Scientist: The target is an L,D-TPase catalytic domain-containing protein from a Verrucomicrobiota bacterium, possibly just one domain of it. Its site is a patch of helices and loops, faced by two helices of a 64-residue minibinder.

Target sequence: MLSSKSLSGYVEEDRNLTVAMLAAGLGQDDYLRALLNAGANRNRLTSRDKMSALDIAAETGHWRAAQILLGGGPSPDRLRLEISLGLQRVALVKNGVPVYRTQCSTGRSGYSTKRGEFVITNKERYHRSTIYHVDMPYFMRLSCLDFGMHAGYVPDHPASHGCIRLPEEAARKFFSEIPVGTLVTVQ

Starting binder: MKINYKEFRGLVKLMAEFLRQSKMSPEERKEEVELLRHAIRYIAKKRGFSDEEKEELFSLVREV

Backbone model:
Amino acid sequence: MLSSKSLSGYVEEDRNLTVAMLAAGLGQDDYLRALLNAGANRNRLTSRDKMSALDIAAETGHWRAAQILLGGGPSPDRLRLEISLGLQRVALVKNGVPVYRTQCSTGRSGYSTKRGEFVITNKERYHRSTIYHVDMPYFMRLSCLDFGMHAGYVPDHPASHGCIRLPEEAARKFFSEIPVGTLVTVQ
Amino acid sequence: MKINYKEFRGLVKLMAEFLRQSKMSPEERKEEVELLRHAIRYIAKKRGFSDEEKEELFSLVREV
């Protein structure tokens, strides 16, 4: 299933799409696994936009392909995060059971946090946004362009430019406990 | 997402078409074709495709 940006746009604009990039953009998980098993270089970049297969999977909304390209991740049945925009809350779910909940603050009107299914793509203990000039401790990037989760001020309402702000204790907990490739749902 | 033979054949055909239209170097194209051939062998074995089905798949990439 294709997301807001279709694979056809990449095909028309780039001369060096690999079979792994095509599989990622089409969300063809078994095919992607077979290509990687055969030695496909997941780090190749498109010629114009310098997009990896992971970037293409993220932009086309294929979270399982992104997880595969990251080298794996926990089954959602065993570990995931659930974020409710309406409640401004995050639940840590283990083995189908919510075991920890915390408040969060997401994107304010005009900067609404994107709904969807994402995976954590990387973690940075110390991250600074050069766009928003904000320190983002315990940064956990999501497979959806340029936003993620981090420690920050959590008022009783959505207040960010799209990132999910967490109390420091929660951010530290998730950063230490939740590996790259973990599913994060935003509803 | 278990892929059946017909669906996999469609994907192989699509990938072959993309590679034929690609502006990559001949050396890069040969590398991609070899990856595609390896993926065909792997999926065909995993799904138990017949010899006739495998030959059809390889024929789709022969002209790339």

Colleague: All structures and binding effects here are computed, not measured. Each step makes substitutions in the parent, the best binder so far.

Scientist: Binder E32 touches target T18, hydrogen-bonds to the V19 backbone and salt-bridges R44. Binder L35 touches target V19, A38, G39 and A40. Assume E32I and L35F are introduced. Is binding predicted to drop?

Colleague: Yes, sharply, and no reliable bound arrangement emerges. Lost polar bonds or crowding by the ring could be responsible.

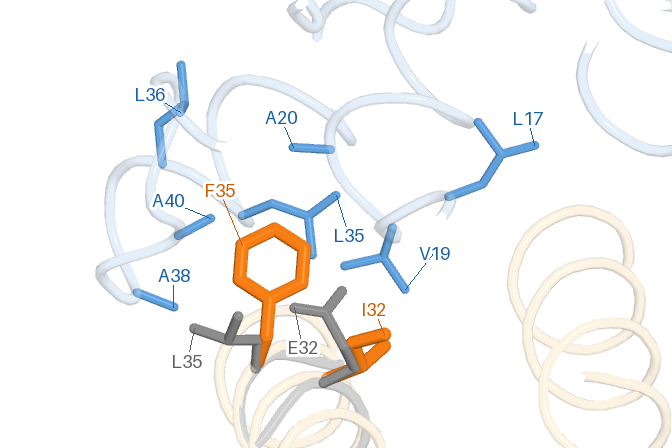
E32I and L35F overlaid on the parent's pose near target V19 and A38, with old side chains gray, new ones orange and target residues blue. Only one of the repeated predictions is pictured each time, with dashes for its possible hydrogen bonds; the text goes by what most predictions agree on, which may be fewer bonds.

Scientist: Binder F18, in the first helix, rests on target V11 and L22. Does F18Y gain or lose affinity?

Colleague: It gains predicted affinity and becomes the parent. The ring lies against target L17 and L22, and a new hydrogen bond to the L17 backbone probably supplies the benefit.

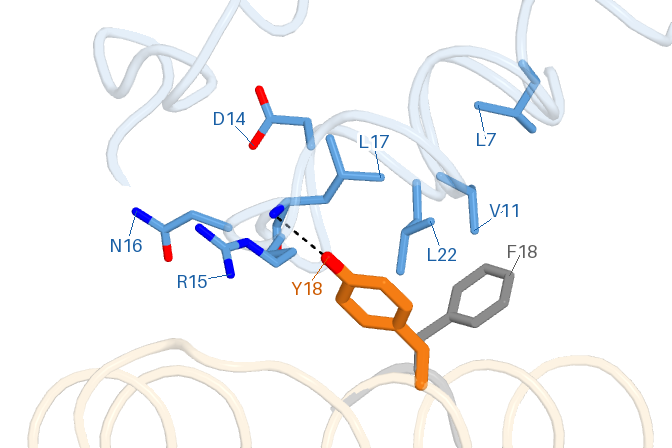
F18Y among target V11, L17 and L22.

Scientist: Would Y18L, replacing that tyrosine against target L17 and L22, mature affinity?

Colleague: No, predicted affinity erodes. Leucine touches target V11 and L22 but lacks the hydrogen bond, suggesting that greasy contact alone is worth less here.

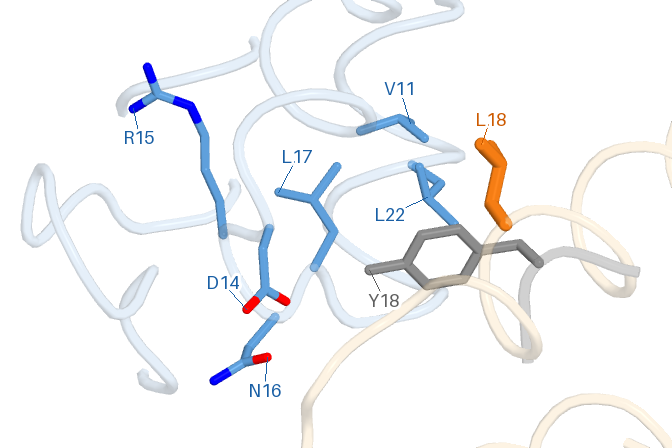
Y18L near target V11, L17 and L22.

Scientist: Binder E32 still engages target T18, V19 and R44. Does E32F reduce the binder's hold?

Colleague: Yes, the modelled hold is greatly reduced, with no dependable docking. A phenyl ring can neither accept the backbone hydrogen bond nor form the salt bridge, which likely explains it.

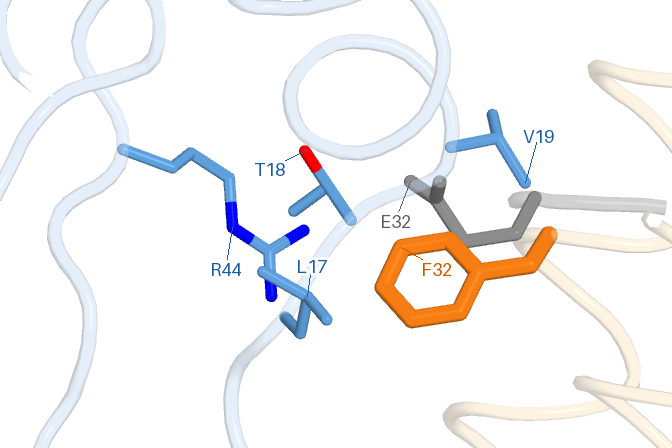
E32F near target T18, V19 and R44.

Scientist: Binder K23, in the loop between the helices, has no stable target contact in this parent. With K23G, is binding predicted to drop?

Colleague: No, it stays about level, and the parent stands. Glycine's backbone bonds to that of target R15, while binder Y18 touches R15 and bonds to the target D14 backbone. Binder E28 loses its salt bridge to target R44, perhaps offsetting this.

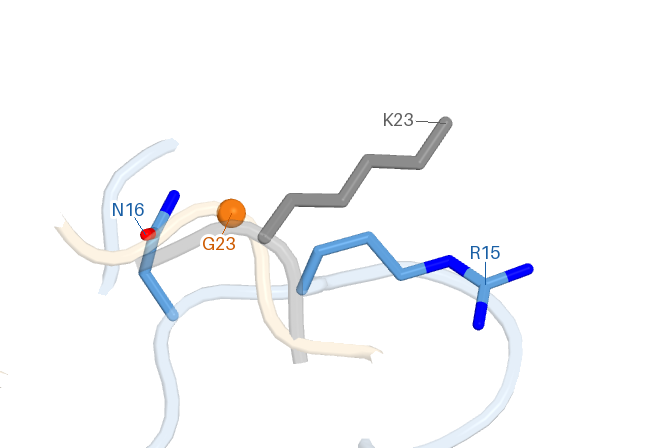
K23G beside target R15 and N16.

Scientist: Binder R47, in the second helix, salt-bridges target D30. Explain whether R47H gains or loses affinity.

Colleague: It loses predicted affinity. Histidine only grazes D30, and is presumably too short and too seldom charged to replace arginine.

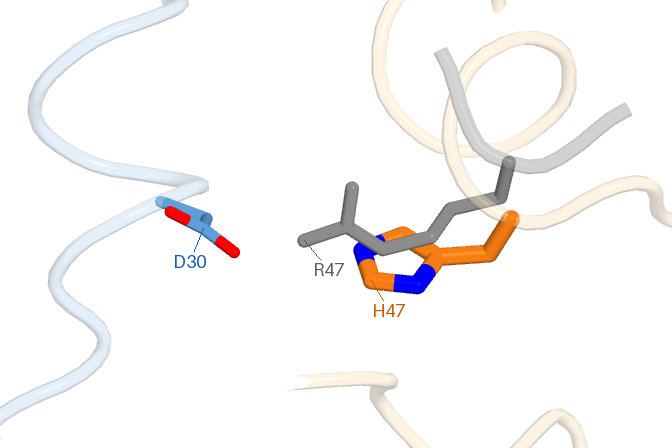
R47H near target D30.

Scientist: Binder loop residue S22 has no lasting contact in the parent. Would S22R be affinity-maturing?

Colleague: No, computed affinity erodes badly. Arginine touches target N16 and bonds to the L17 backbone, but sits near target R44, so repulsion may dominate. Binder L11 also picks up target L2, while binder E32 stops packing against target V19.

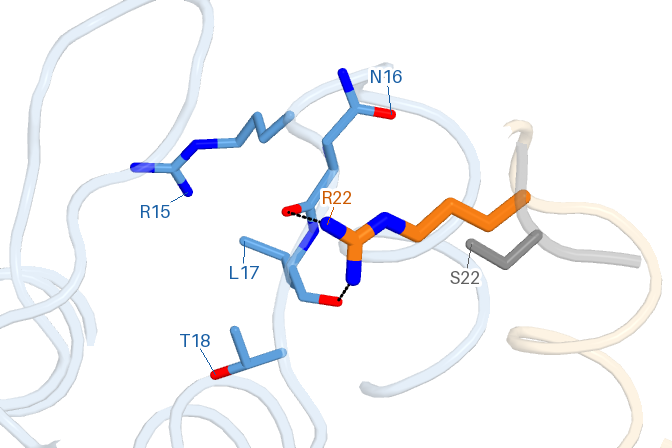
S22R beside target N16, L17 and T18.

Scientist: Binder K23 has no regular partner, and binder K46 just brushes target D30. Do K23H and K46L together loosen the hold?

Colleague: No, the predicted hold is essentially unaffected, and neither is kept. Histidine meets target R15 with a backbone bond, leucine touches D30, and binder Y18 adds target D14 and R15. These extra contacts don't explain the flat result.

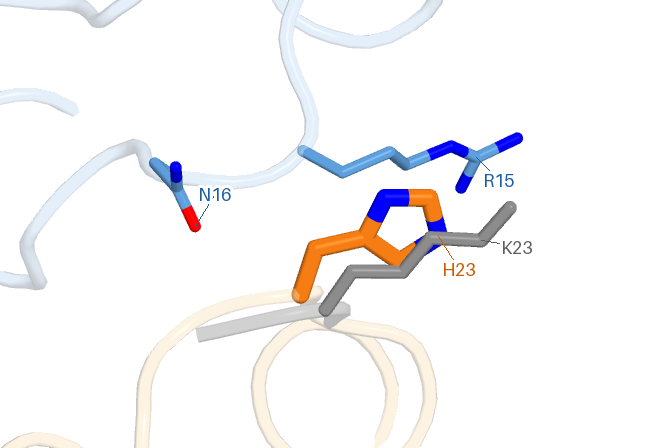
K23H beside target R15 and N16.

Scientist: Binder M1 scarcely reaches target D30. Assume M1Q is introduced. Is binding predicted to drop?

Colleague: No, it stays roughly level, so the parent remains. Glutamine is just as marginal, suggesting this terminus contributes little.

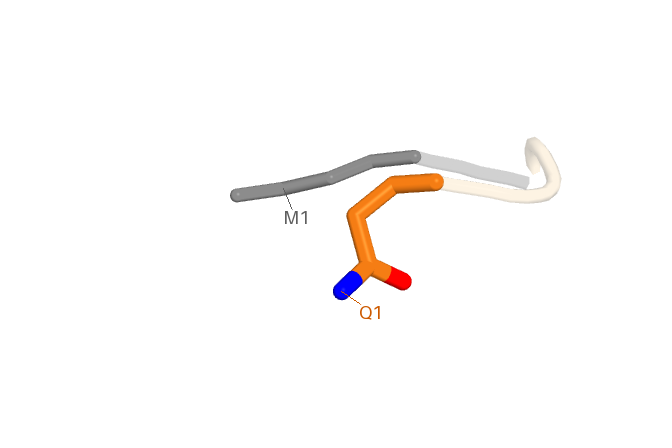
M1Q, with no target residue close enough to draw.

Scientist: Back at binder E32, with its bonds to target V19 and R44, does E32L gain or lose affinity?

Colleague: It loses heavily in the prediction, and cannot be placed with confidence. Isoleucine, phenylalanine and leucine all remove the carboxylate, which points to a need for polar bonding here.

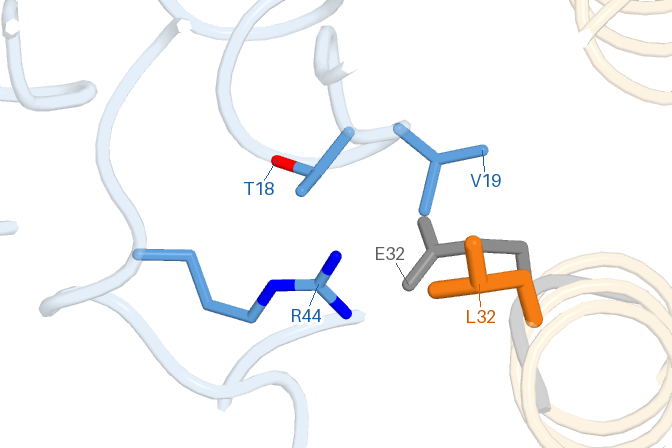
E32L near target T18, V19 and R44.

Scientist: Binder E28 salt-bridges target R44, while binder K23 remains unengaged. Would K23Q with E28K mature affinity?

Colleague: No, expected affinity erodes. Glutamine touches target R15, lysine hydrogen-bonds to target N16, and binder A39 gains target A34. Losing the salt bridge is a plausible cause, though neither substitution is isolated.

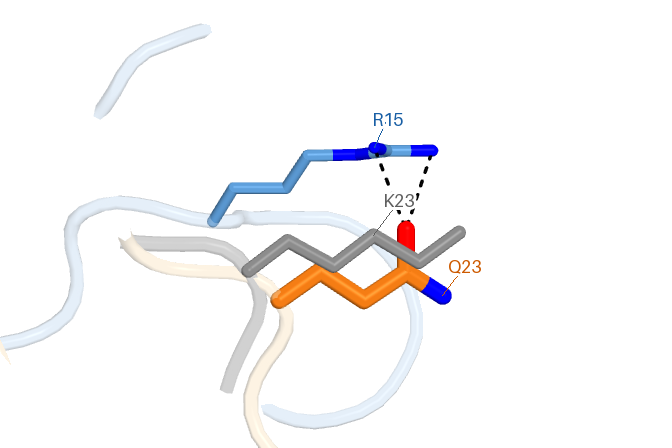
K23Q beside target R15.

Scientist: Binder M15, in the first helix, nestles against target V19, L22, A23 and Y31. Does M15D reduce the hold?

Colleague: No, the predicted hold becomes firmer, making this the parent. Aspartate still touches V19 and Y31, and hydrogen-bonds to that tyrosine. Binder I3 now touches target D30 and bonds to it through its backbone, and binder Y18 bonds to the target D14 backbone. These bonds may outweigh the lost hydrophobic contact.

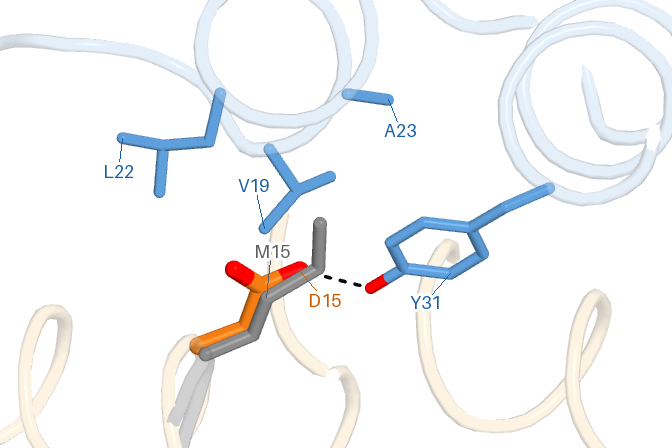
M15D among target V19, L22, A23 and Y31.

Scientist: Binder K23 now touches target R15 with a backbone bond, and binder Y42 rests on target A34. With K23L and Y42L, is binding predicted to drop?

Colleague: No, it's predicted to rise, and both carry forward. Binder L23 keeps the same contacts, while L42 reaches target A34, N37 and A38, though binder Y18 loses its bond to target D14. A closer fit against that target helix may help, but the credit can't be divided.

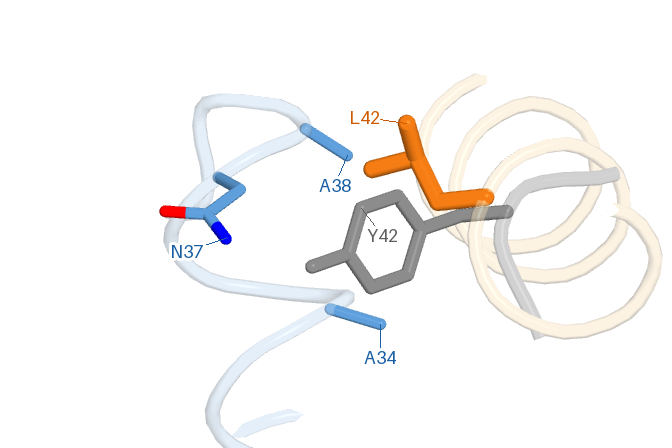
Y42L against target A34, N37 and A38.

Scientist: Binder I3 touches and bonds to target D30, and binder E31 has no consistent contact. Does I3V with E31D gain or lose affinity?

Colleague: It loses a great deal of predicted affinity. Valine keeps the backbone bond, but neither it nor binder I43 packs against D30 now, and binder D31 stays unengaged. Such small shifts don't explain so large a loss.

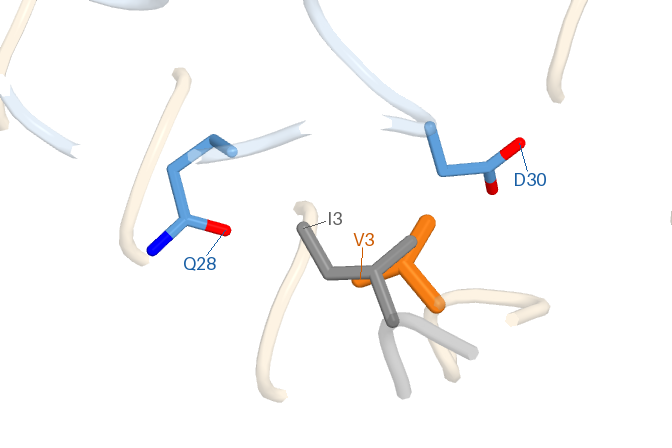
I3V near target Q28 and D30.

Scientist: Binder loop residue M24 leans on target N16. Would M24L mature affinity?

Colleague: No, computed affinity stays about flat, and methionine stays. Leucine touches N16 too, apparently doing the same job.

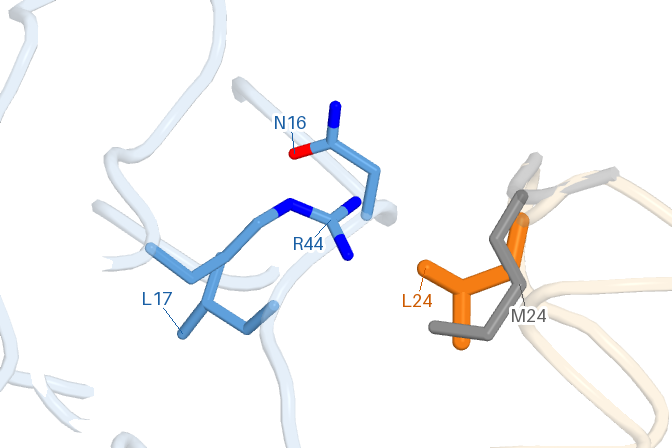
M24L near target N16, L17 and R44.

Scientist: Binder A39, in the second helix, sits against target A34 and L35. Does A39F weaken the hold?

Colleague: Yes, the modelled hold is far weaker, with no trustworthy placement. The helices probably approach too closely to admit a ring.

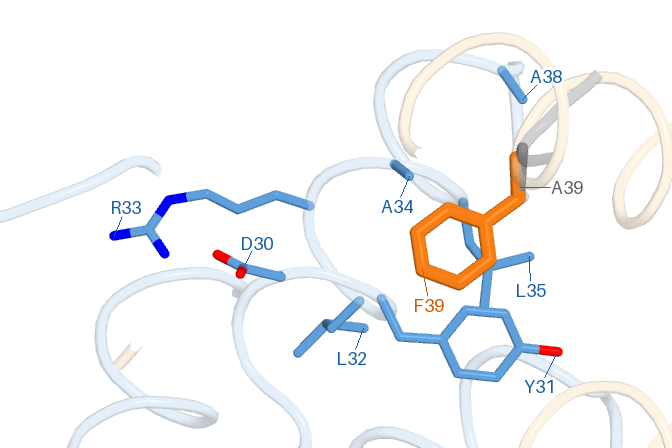
A39F overlaid on the parent's pose, near target Y31, A34 and L35.

Scientist: Assume I3K replaces the binder isoleucine that contacts target D30. Is binding predicted to drop?

Colleague: No, it stays about level, leaving the parent unchanged. The new lysine finds no stable contact and binder L42 loses target A38, but binder K46 salt-bridges D30, possibly compensating.

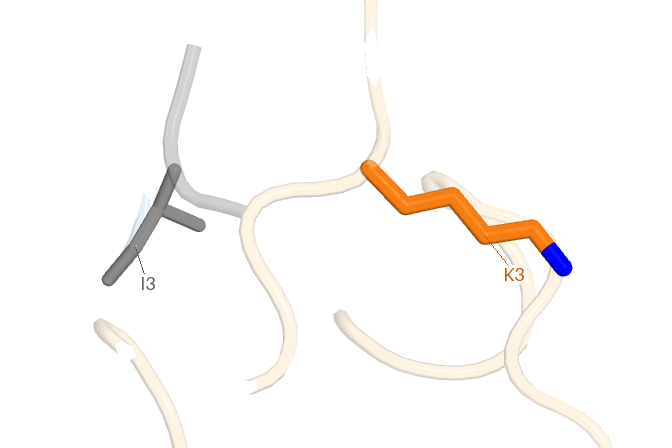
I3K, with the parent overlaid on the new pose and no target residue close enough to draw.

Scientist: Binder L36, in the second helix, touches target Y31. Explain whether L36I gains or loses affinity.

Colleague: It gains predicted affinity and is kept. Isoleucine touches target V19 instead, while binder A39 and I43 take up Y31. Binder I43 leaves target D30, and binder Y18 loses a bond to the target R15 backbone. The different branching may let the hydrophobic face settle better.

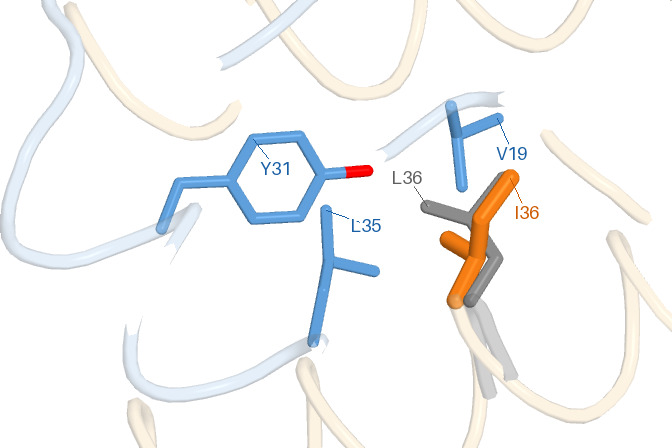
L36I among target V19, Y31 and L35.

Scientist: Which design is best overall?

Colleague: That one, carrying M15D, F18Y, K23L, L36I and Y42L. Its interface is confidently modelled, and its predicted binding is far better than the start's.

Final binder: MKINYKEFRGLVKLDAEYLRQSLMSPEERKEEVELIRHAIRLIAKKRGFSDEEKEELFSLVREV

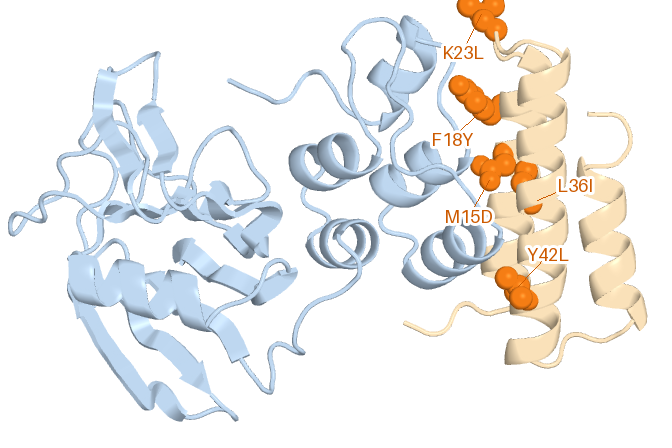
The final complex, with the target pale blue, the binder pale orange and side chains that differ from the start as orange spheres.

Scientist: What does this target want from a binder?

Colleague: The predictions favor hydrogen-bonding side chains at three binder positions: aspartate at 15 for target Y31, tyrosine at 18 for the target backbone around L17, and glutamate at 32 for the target V19 backbone. They also favor complementary charges, with binder E28 facing target R44 and binder R47 facing target D30.

Between those charges, the favored binder face is aliphatic: L35, I36, a small A39, L42 and I43, covering target V19 and the helix from Y31 to A38. Binder positions 1, 23 and 24 appear tolerant. The predictions argue against hydrophobic residues at binder position 32, a bulky ring at 39, leucine at 18, histidine at 47 and, probably, positive charge near target R44.